# Designing a minibinder for a bacterial DUF4143 domain-containing protein

The binder covers an exposed strand edge on the target, a bacterial DUF4143 domain-containing protein, along with the hydrophobic sheet face and helices beside it. The binder's third strand pairs with that edge, and its helix lies across the face.

Target sequence: MMTCLAYCQERAKEFSCARQLVITLSDEEHCELDVFMLIDNQLALCIECKSGEYRQDIDRYVSLRKRLGLTGKKLVMCVAGLSDEHARGLTAMYDLTFVSEQGLLPHLRTLF

Starting binder: QHHIVRVNGTLRLRAKGAPPSAKPLILTLRLVIDLSLVNDLPEGFDPDSEDDARRVARRDALRFLERLAAYLSSIYDADITVEVPN

Predicted starting complex, target first:
Amino acid sequence: MMTCLAYCQERAKEFSCARQLVITLSDEEHCELDVFMLIDNQLALCIECKSGEYRQDIDRYVSLRKRLGLTGKKLVMCVAGLSDEHARGLTAMYDLTFVSEQGLLPHLRTLF
Amino acid sequence: QHHIVRVNGTLRLRAKGAPPSAKPLILTLRLVIDLSLVNDLPEGFDPDSEDDARRVARRDALRFLERLAAYLSSIYDADITVEVPN
Repeated sequence: MMTCLAYCQERAKEFSCARQLVITLSDEEHCELDVFMLIDNQLALCIECKSGEYRQDIDRYVSLRKRLGLTGKKLVMCVAGLSDEHARGLTAMYDLTFVSEQGLLPHLRTLF
Repeated sequence: QHHIVRVNGTLRLRAKGAPPSAKPLILTLRLVIDLSLVNDLPEGFDPDSEDDARRVARRDALRFLERLAAYLSSIYDADITVEVPN
């Protein structure tokens, strides 16, 4: 994670970051985000890292993405042990971006 | 060491034109501020001081939440207030 944060910080003119964010809307269940970045007052980027069961959470994170006005590339589910093929399939199926641990930094590079 | 500080925050969103009695949309946030990522530490900052760490973390949490509020205001046609206790 620190390598990904350093990458984004180095490319930003203005960079704000919250770690291990728990965010709750008043009428919804909370969501946990490993990272929430605000870059150059224009790019909002959310990353959640999962090491276990994640499929029951997908609908909550899709809802959060929409409520925050984010495109699918800007809310990222990074799943431990996920193959790149499986990540591409999930990304095509849902309105979120799924990456393997190794795919996280390459994905972030596409956003700059 | 005082590198990681937890901060609570609240955003209250009120749609423009809503009556005063309308309930706001409330975002409750718990944030972790990593002081190793802070570029503008105040003059005289003591890295061994818990009070200094909390003060800087609160300042940076407010900065993040104010920027988030500005972003959300561009998405919603709403007035947003930011609160960080203590």

All structures and binding outcomes here are computed by a model, not measured. Each round edits the parent, the best binder so far.

## The strand and the helix

Problem 1. Binder Leu29 rests against target Leu21 and Ile23, while Phe64, on the binder's helix, covers target Ser16, Cys17, Ala18, Phe36 and Leu38. What does Leu29Thr + Phe64Ile do?

Solution. The pair is computed to be favorable and becomes the parent. Thr29 gives up target Leu21 and Ile64 gives up target Leu38, but binder Leu37 gains target Leu5 and Phe15. Better seating of that loop may outweigh the losses.

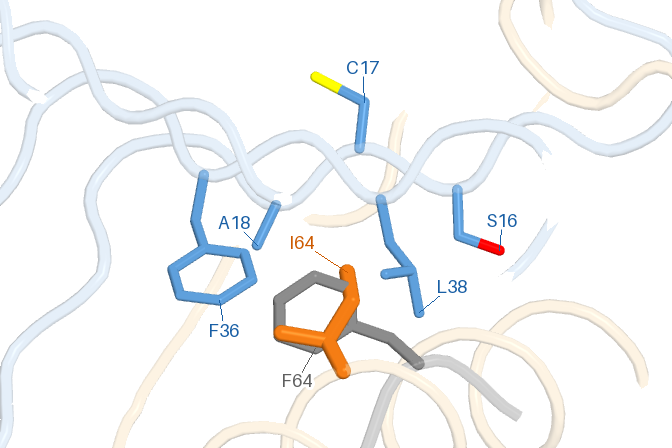
Phe64Ile, with the old side chain gray and the new orange, sits among target residues in blue, including Phe36 and Leu38. These views use one predicted model apiece and draw its polar contacts as dashes; the text counts only contacts that most of the models share.

Problem 2. Binder Thr28 pairs its backbone with target Thr24, and Ile64 touches target Ser16 through Ala18 and Phe36. How does Thr28Asn + Ile64Leu fare?

Solution. It is computed to be unfavorable. Asn28 keeps the backbone bond, while Leu64 trades target Cys17 and Ala18 for Met37 and Leu38. That shift, or asparagine's weaker preference for strands, could be responsible.

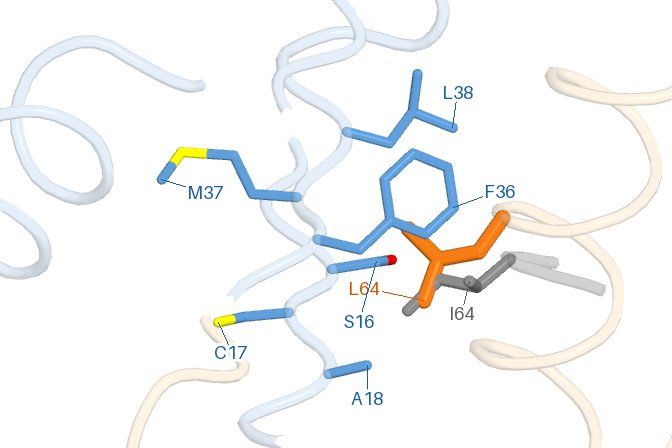
Ile64Leu is shown with target Cys17, Ala18, Met37 and Leu38.

Problem 3. In the binder's loop, Val38 grazes target Gln9 and Phe15, and Asn39 hydrogen-bonds to target Gln9 and Ala12. What follows from Val38Ala + Asn39Gly?

Solution. The result is computed to be strongly unfavorable. Gly39 makes a backbone bond to target Phe15 in place of asparagine's bonds. Losing them while adding flexibility probably loosens the loop.

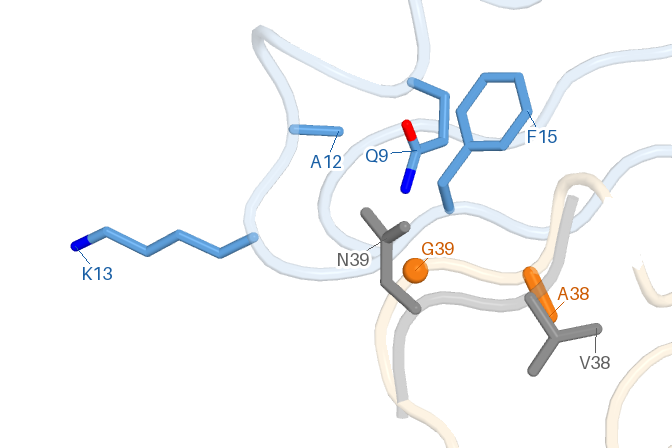
Val38Ala + Asn39Gly appears beside target Gln9, Ala12 and Phe15.

Problem 4. Binder Arg30 pairs with and leans on target Val22, while Ile64 sits by target Ala18 and Phe36. What about Arg30Tyr + Ile64Trp?

Solution. These edits are computed to be unfavorable. Tyr30 keeps its hold on target Val22 and Trp64 reaches target Leu21 and Leu38, but the binder shifts and its Thr29 leaves target Ile23. Tryptophan may be too bulky here.

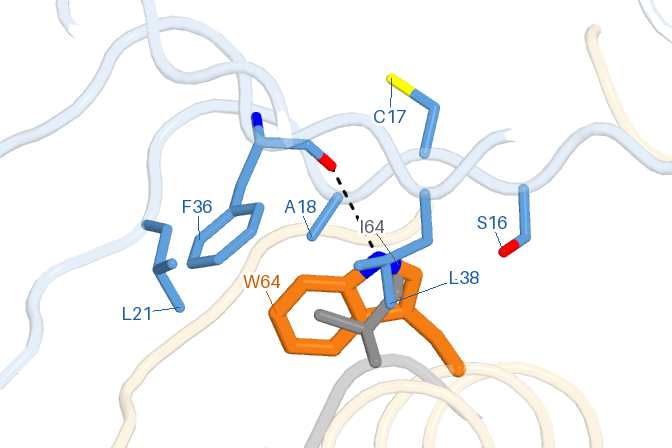
Ile64Trp is drawn with target Leu21, Phe36 and Leu38.

Problem 5. Binder Ile33 brushes target Cys17 and Ala18, and Arg63 skims target Ser16 and Leu38. How does Ile33Trp + Arg63Leu compare?

Solution. It is computed to be strongly unfavorable. The binder cannot be placed reliably, so there are no contacts to explain why.

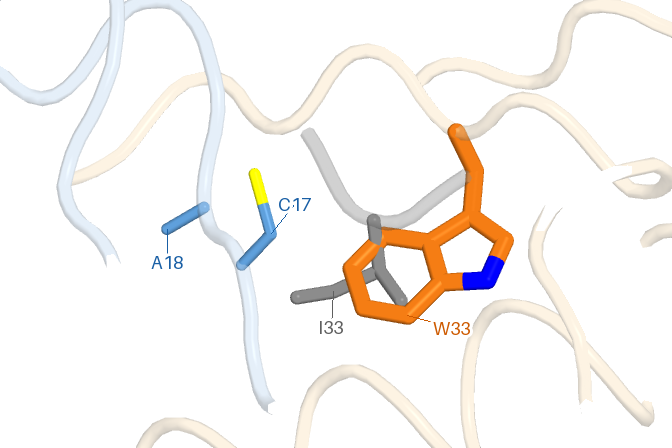
The Ile33Trp site is shown with target Cys17 and Ala18.

## The strand edge and the adjoining loop

Problem 6. Binder Leu27 lies against target Leu25, and Val38 lightly meets target Gln9 and Phe15. What does Leu27Ile + Val38Tyr bring?

Solution. This combination is computed to be strongly unfavorable. Ile27 keeps its contact, while Tyr38 reaches target Ser16 and Cys17. Binder Ser36 and Asn39 each lose a bond to target Gln9, suggesting that the ring displaces the loop.

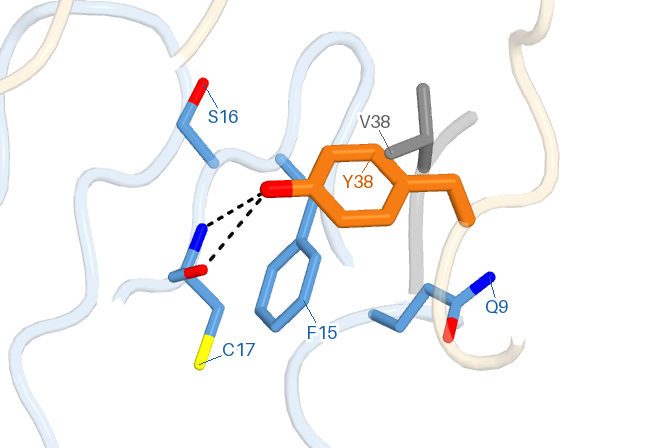
Val38Tyr appears with target Gln9, Phe15, Ser16 and Cys17.

Problem 7. Binder Thr28 pairs with target Thr24, and Leu31 contacts target Ala18 and Leu21. What happens with Thr28Ile + Leu31Phe?

Solution. The computed effect is neutral, so the parent stays. Phe31 keeps the same partners, Ile28 meets target Leu21 and Ile23, and binder Leu27 takes over the backbone bond. The strand seems to slip by a residue, exchanging comparable contacts.

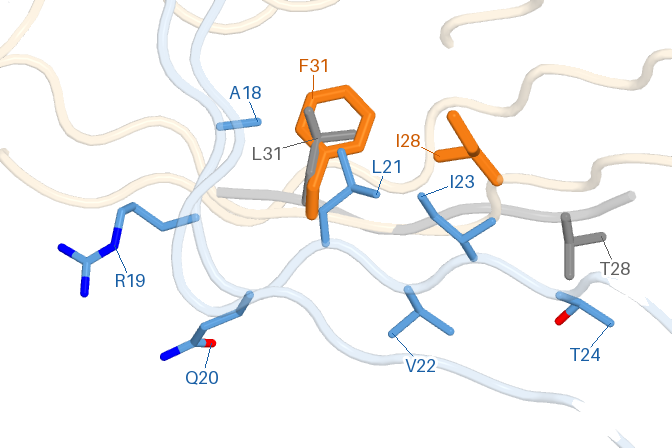
Thr28Ile + Leu31Phe is shown along target Ala18 through Thr24.

Problem 8. Binder Leu27 still touches target Leu25, and Val38 grazes target Gln9 and Phe15. Where does Leu27Ile + Val38Ile land?

Solution. It is computed to be neutral, with unchanged contacts. Since Ile27 is tolerated here, tyrosine is the likely culprit in round 6.

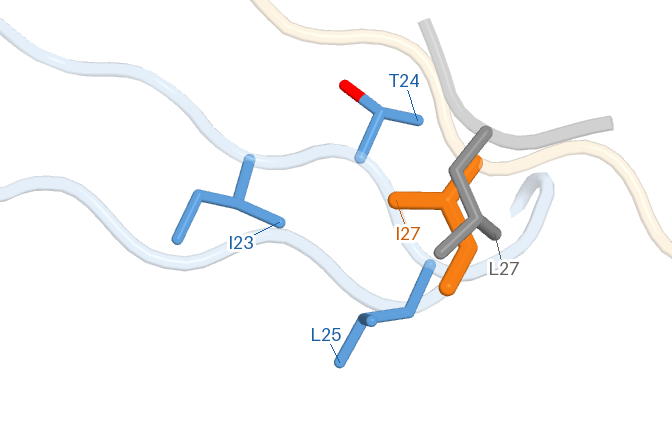
Leu27Ile is drawn beside target Ile23, Thr24 and Leu25.

Problem 9. Binder Thr28 pairs with target Thr24, while Val32 pairs with target Arg19 and touches both it and Gln20. What comes of Thr28Ile + Val32Asp?

Solution. Computed to be favorable, this design becomes the parent. Ile28 meets target Leu21 and Ile23 as in round 7, and Asp32 keeps valine's contacts. A polar residue may suit those polar neighbors, but the contacts alone do not explain the gain.

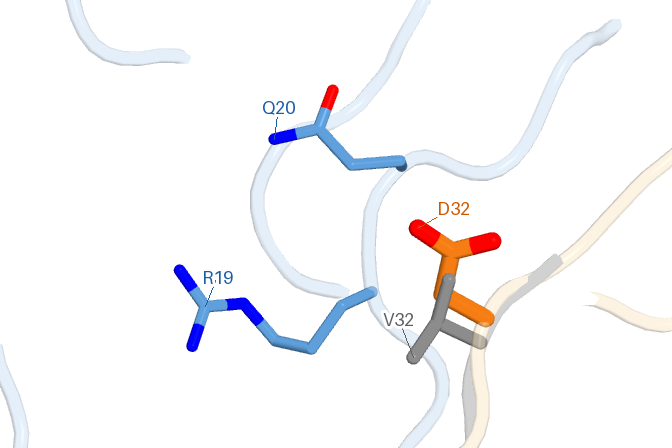
Val32Asp appears with target Arg19 and Gln20.

## The loop and the helix face

Problem 10. Binder Leu37 nestles among target Met2, Leu5 and Cys17, and Leu72 just reaches target Leu68. What does Leu37Ser + Leu72Met do?

Solution. The change is computed to be strongly unfavorable. Ser37 leaves that cluster for target Phe15, and binder Arg30 loses its salt bridge to target Glu32. Met72 engages target Arg67 and Leu68, apparently too little to replace a hydrophobic anchor.

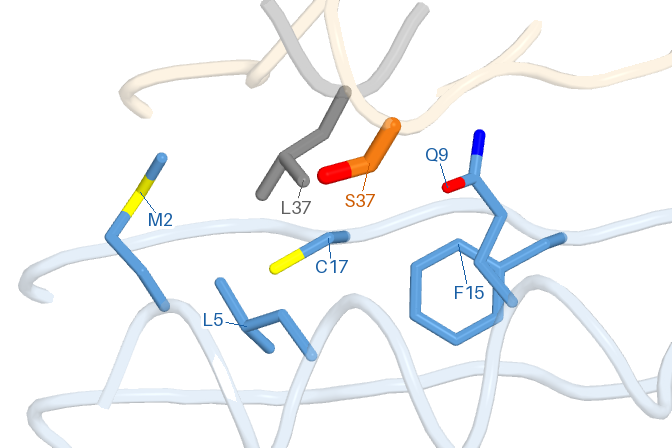
Leu37Ser is shown with target Met2, Leu5, Phe15 and Cys17.

Problem 11. Binder Asn39 hydrogen-bonds to target Gln9, and binder Arg67 makes polar links to target Glu14 and Ser16. How does Asn39Tyr + Arg67Leu fare?

Solution. Predicted binding hardly moves. Tyr39 makes only glancing contact, and Leu67 settles on target Leu38. The new packing may offset the lost polar bonds.

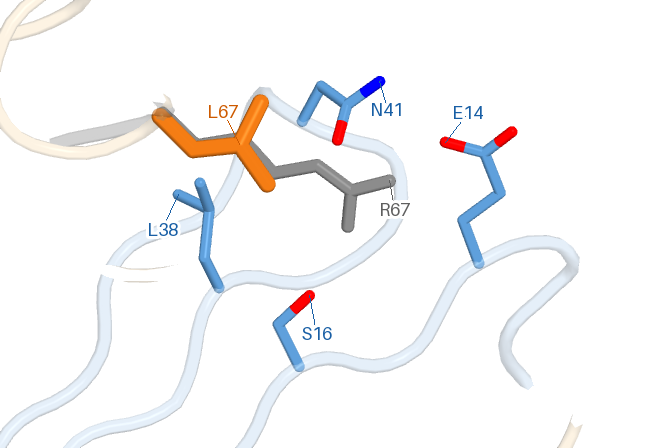
Arg67Leu is drawn with target Glu14, Ser16 and Leu38.

Problem 12. Binder Ile64 touches target Ser16 through Ala18 and Phe36, while Tyr71 hydrogen-bonds to the backbone of target Leu68 and Gly69. What about Ile64Phe + Tyr71Phe?

Solution. Together they are computed to be favorable, and both carry forward. Phe64 adds target Leu21 and Leu38, and Phe71 lies against target Ala44 and Leu70. Fuller hydrophobic coverage is the likely reason, though neither edit is tested alone.

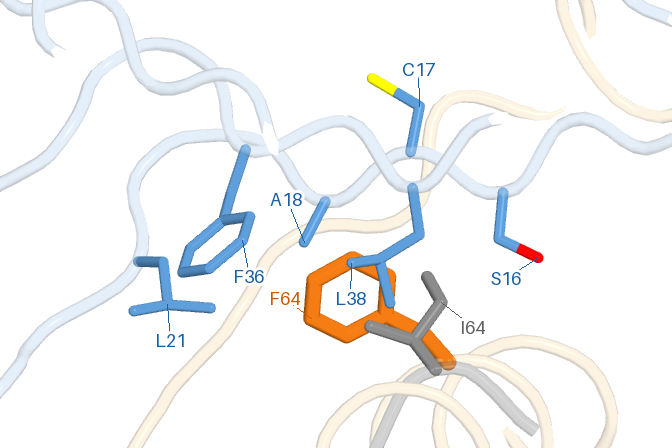
Ile64Phe appears among target Ala18, Leu21, Phe36 and Leu38.

## Strand side chains and the rim

Problem 13. Binder Leu31 contacts target Ala18 and Leu21, and Asp32 contacts target Arg19 and Gln20. What follows from Leu31Val + Asp32Thr?

Solution. The pair is computed to be neutral. Val31 nearly loses its partners, while Thr32 keeps the backbone bond to target Arg19. A negative charge therefore seems dispensable here.

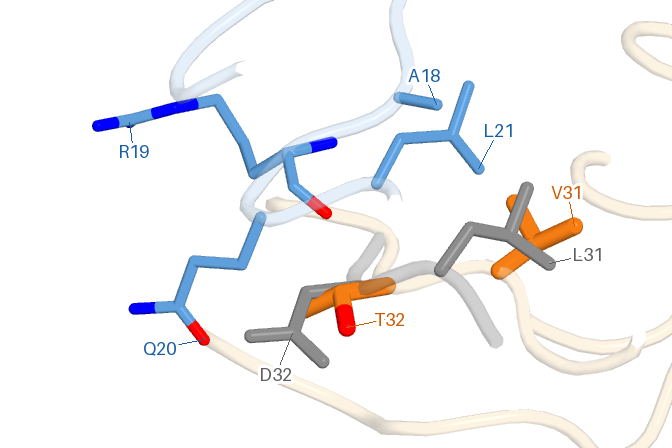
Leu31Val + Asp32Thr is shown along target Ala18 through Leu21.

Problem 14. Binder Ile28 covers target Leu21 and Ile23, and Leu31 covers target Ala18 and Leu21. How does Ile28Phe + Leu31Met compare?

Solution. It is computed to be level with the parent. Both residues keep their partners, suggesting that these sites accept several hydrophobic shapes.

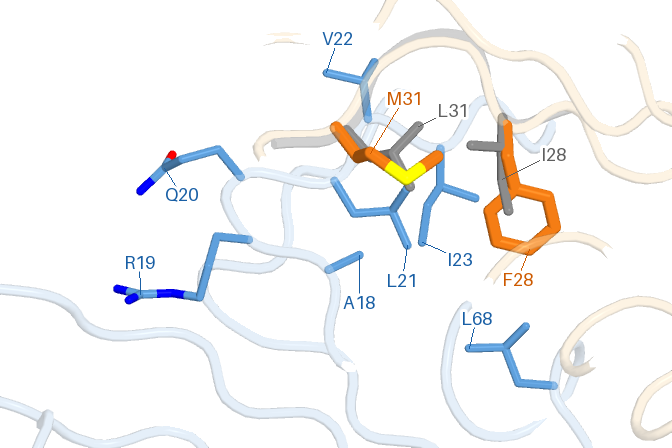
Ile28Phe + Leu31Met is drawn with target Ala18, Leu21 and Ile23.

Problem 15. Binder Asn39 bonds to target Gln9, and Ile75 skims target Leu68 and Gly69. What does Asn39His + Ile75Asp bring?

Solution. Little change is computed. His39 loses the bond, and Asp75 finds no lasting partner. That bond appears optional in this parent, so round 3 may owe more to loop flexibility.

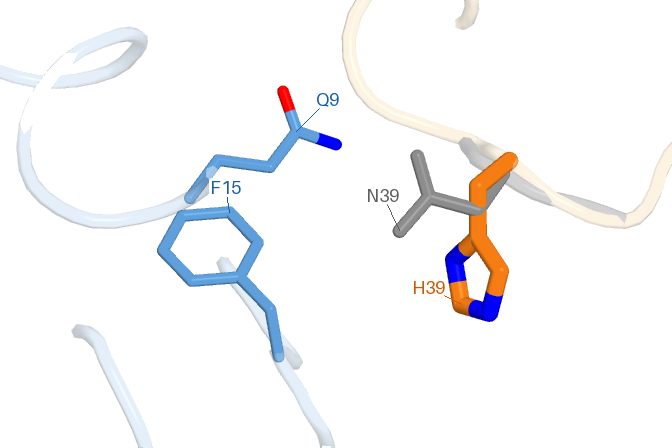
Asn39His appears beside target Gln9 and Phe15.

Problem 16. Binder Asp32 pairs with target Arg19, and Ile33 brushes target Cys17. What happens with Asp32His + Ile33Ala?

Solution. The outcome is computed to be neutral. His32 adds a bond to the backbone of target Gln20 as binder Arg30 loses one, and Ala33 has no stable contact. Gains and losses plausibly cancel.

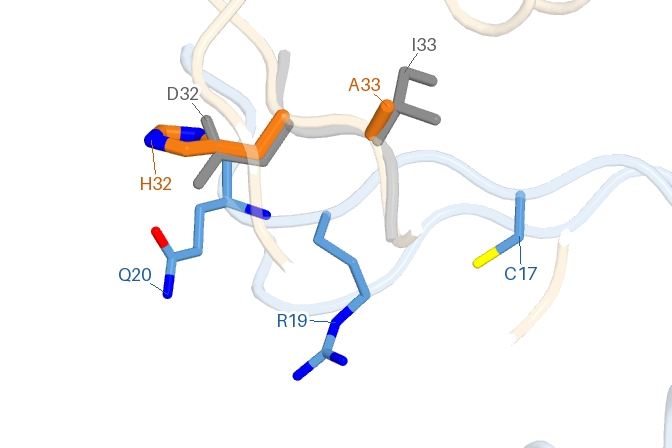
Asp32His + Ile33Ala is shown with target Cys17, Arg19 and Gln20.

Problem 17. Binder Ile33 grazes target Cys17, and binder Leu68 rests on target Phe36 and Leu38. Where does Ile33Phe + Leu68Phe land?

Solution. It is computed to be unfavorable. Phe33 presses on target Cys17 and Ala18, and Phe68 adds target Leu68, but binder Ile28 loses target Ile23. The extra bulk may nudge the strand out of place.

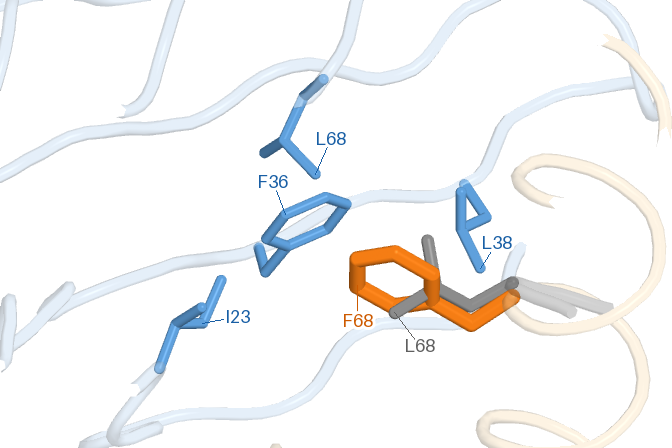
Leu68Phe is drawn with target Ile23, Phe36, Leu38 and Leu68.

Problem 18. Binder Pro24 has no regular partner, and Leu72 just reaches target Leu68. What comes of Pro24Ala + Leu72Phe?

Solution. The edits are computed to make little difference. Ala24 stays unengaged and Phe72 leans on target Leu68, probably too peripheral a contact to matter.

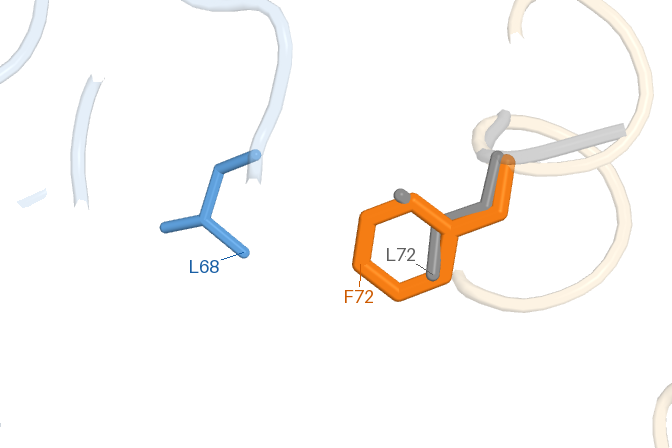
Leu72Phe appears beside target Leu68.

## What this target wants from a binder

The best design comes from round 12 and is computed to be far more favorable than the start. It carries Thr28Ile + Leu29Thr + Val32Asp + Tyr71Phe, with binder Phe64 restored.

Final binder: QHHIVRVNGTLRLRAKGAPPSAKPLILITRLDIDLSLVNDLPEGFDPDSEDDARRVARRDALRFLERLAAFLSSIYDADITVEVPN

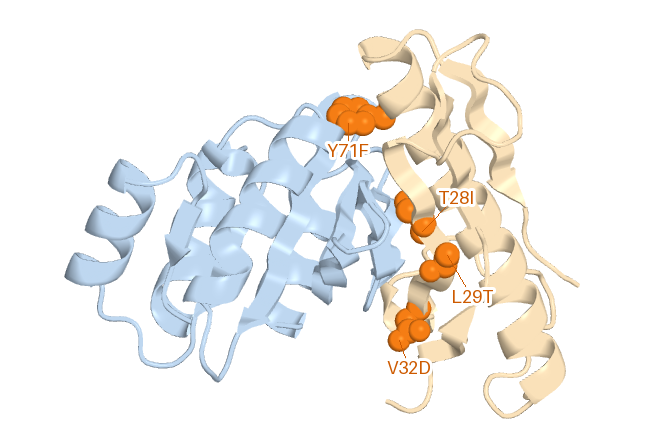
The whole complex shows the target in pale blue and the binder in pale orange, with side chains that differ from the start as orange spheres.

The predictions favor a binder strand that pairs its backbone with target Arg19, Val22 and Thr24. Binder positions 28 and 31 suit hydrophobic side chains around target Leu21, while position 32 accepts varied polar ones. On the binder's helix, they favor Phe64, Leu68 and Phe71 together over target Phe36, Leu38 and Ala44. In its loop, they favor Leu37 against target Met2, Leu5 and Cys17, followed by valine or isoleucine.

They weigh against serine at binder position 37, tyrosine at 38, an alanine-glycine stretch at 38 and 39, aromatic rings at 33 or 68, and tryptophan or leucine at 64. Because the edits come in pairs, these individual warnings remain inferences.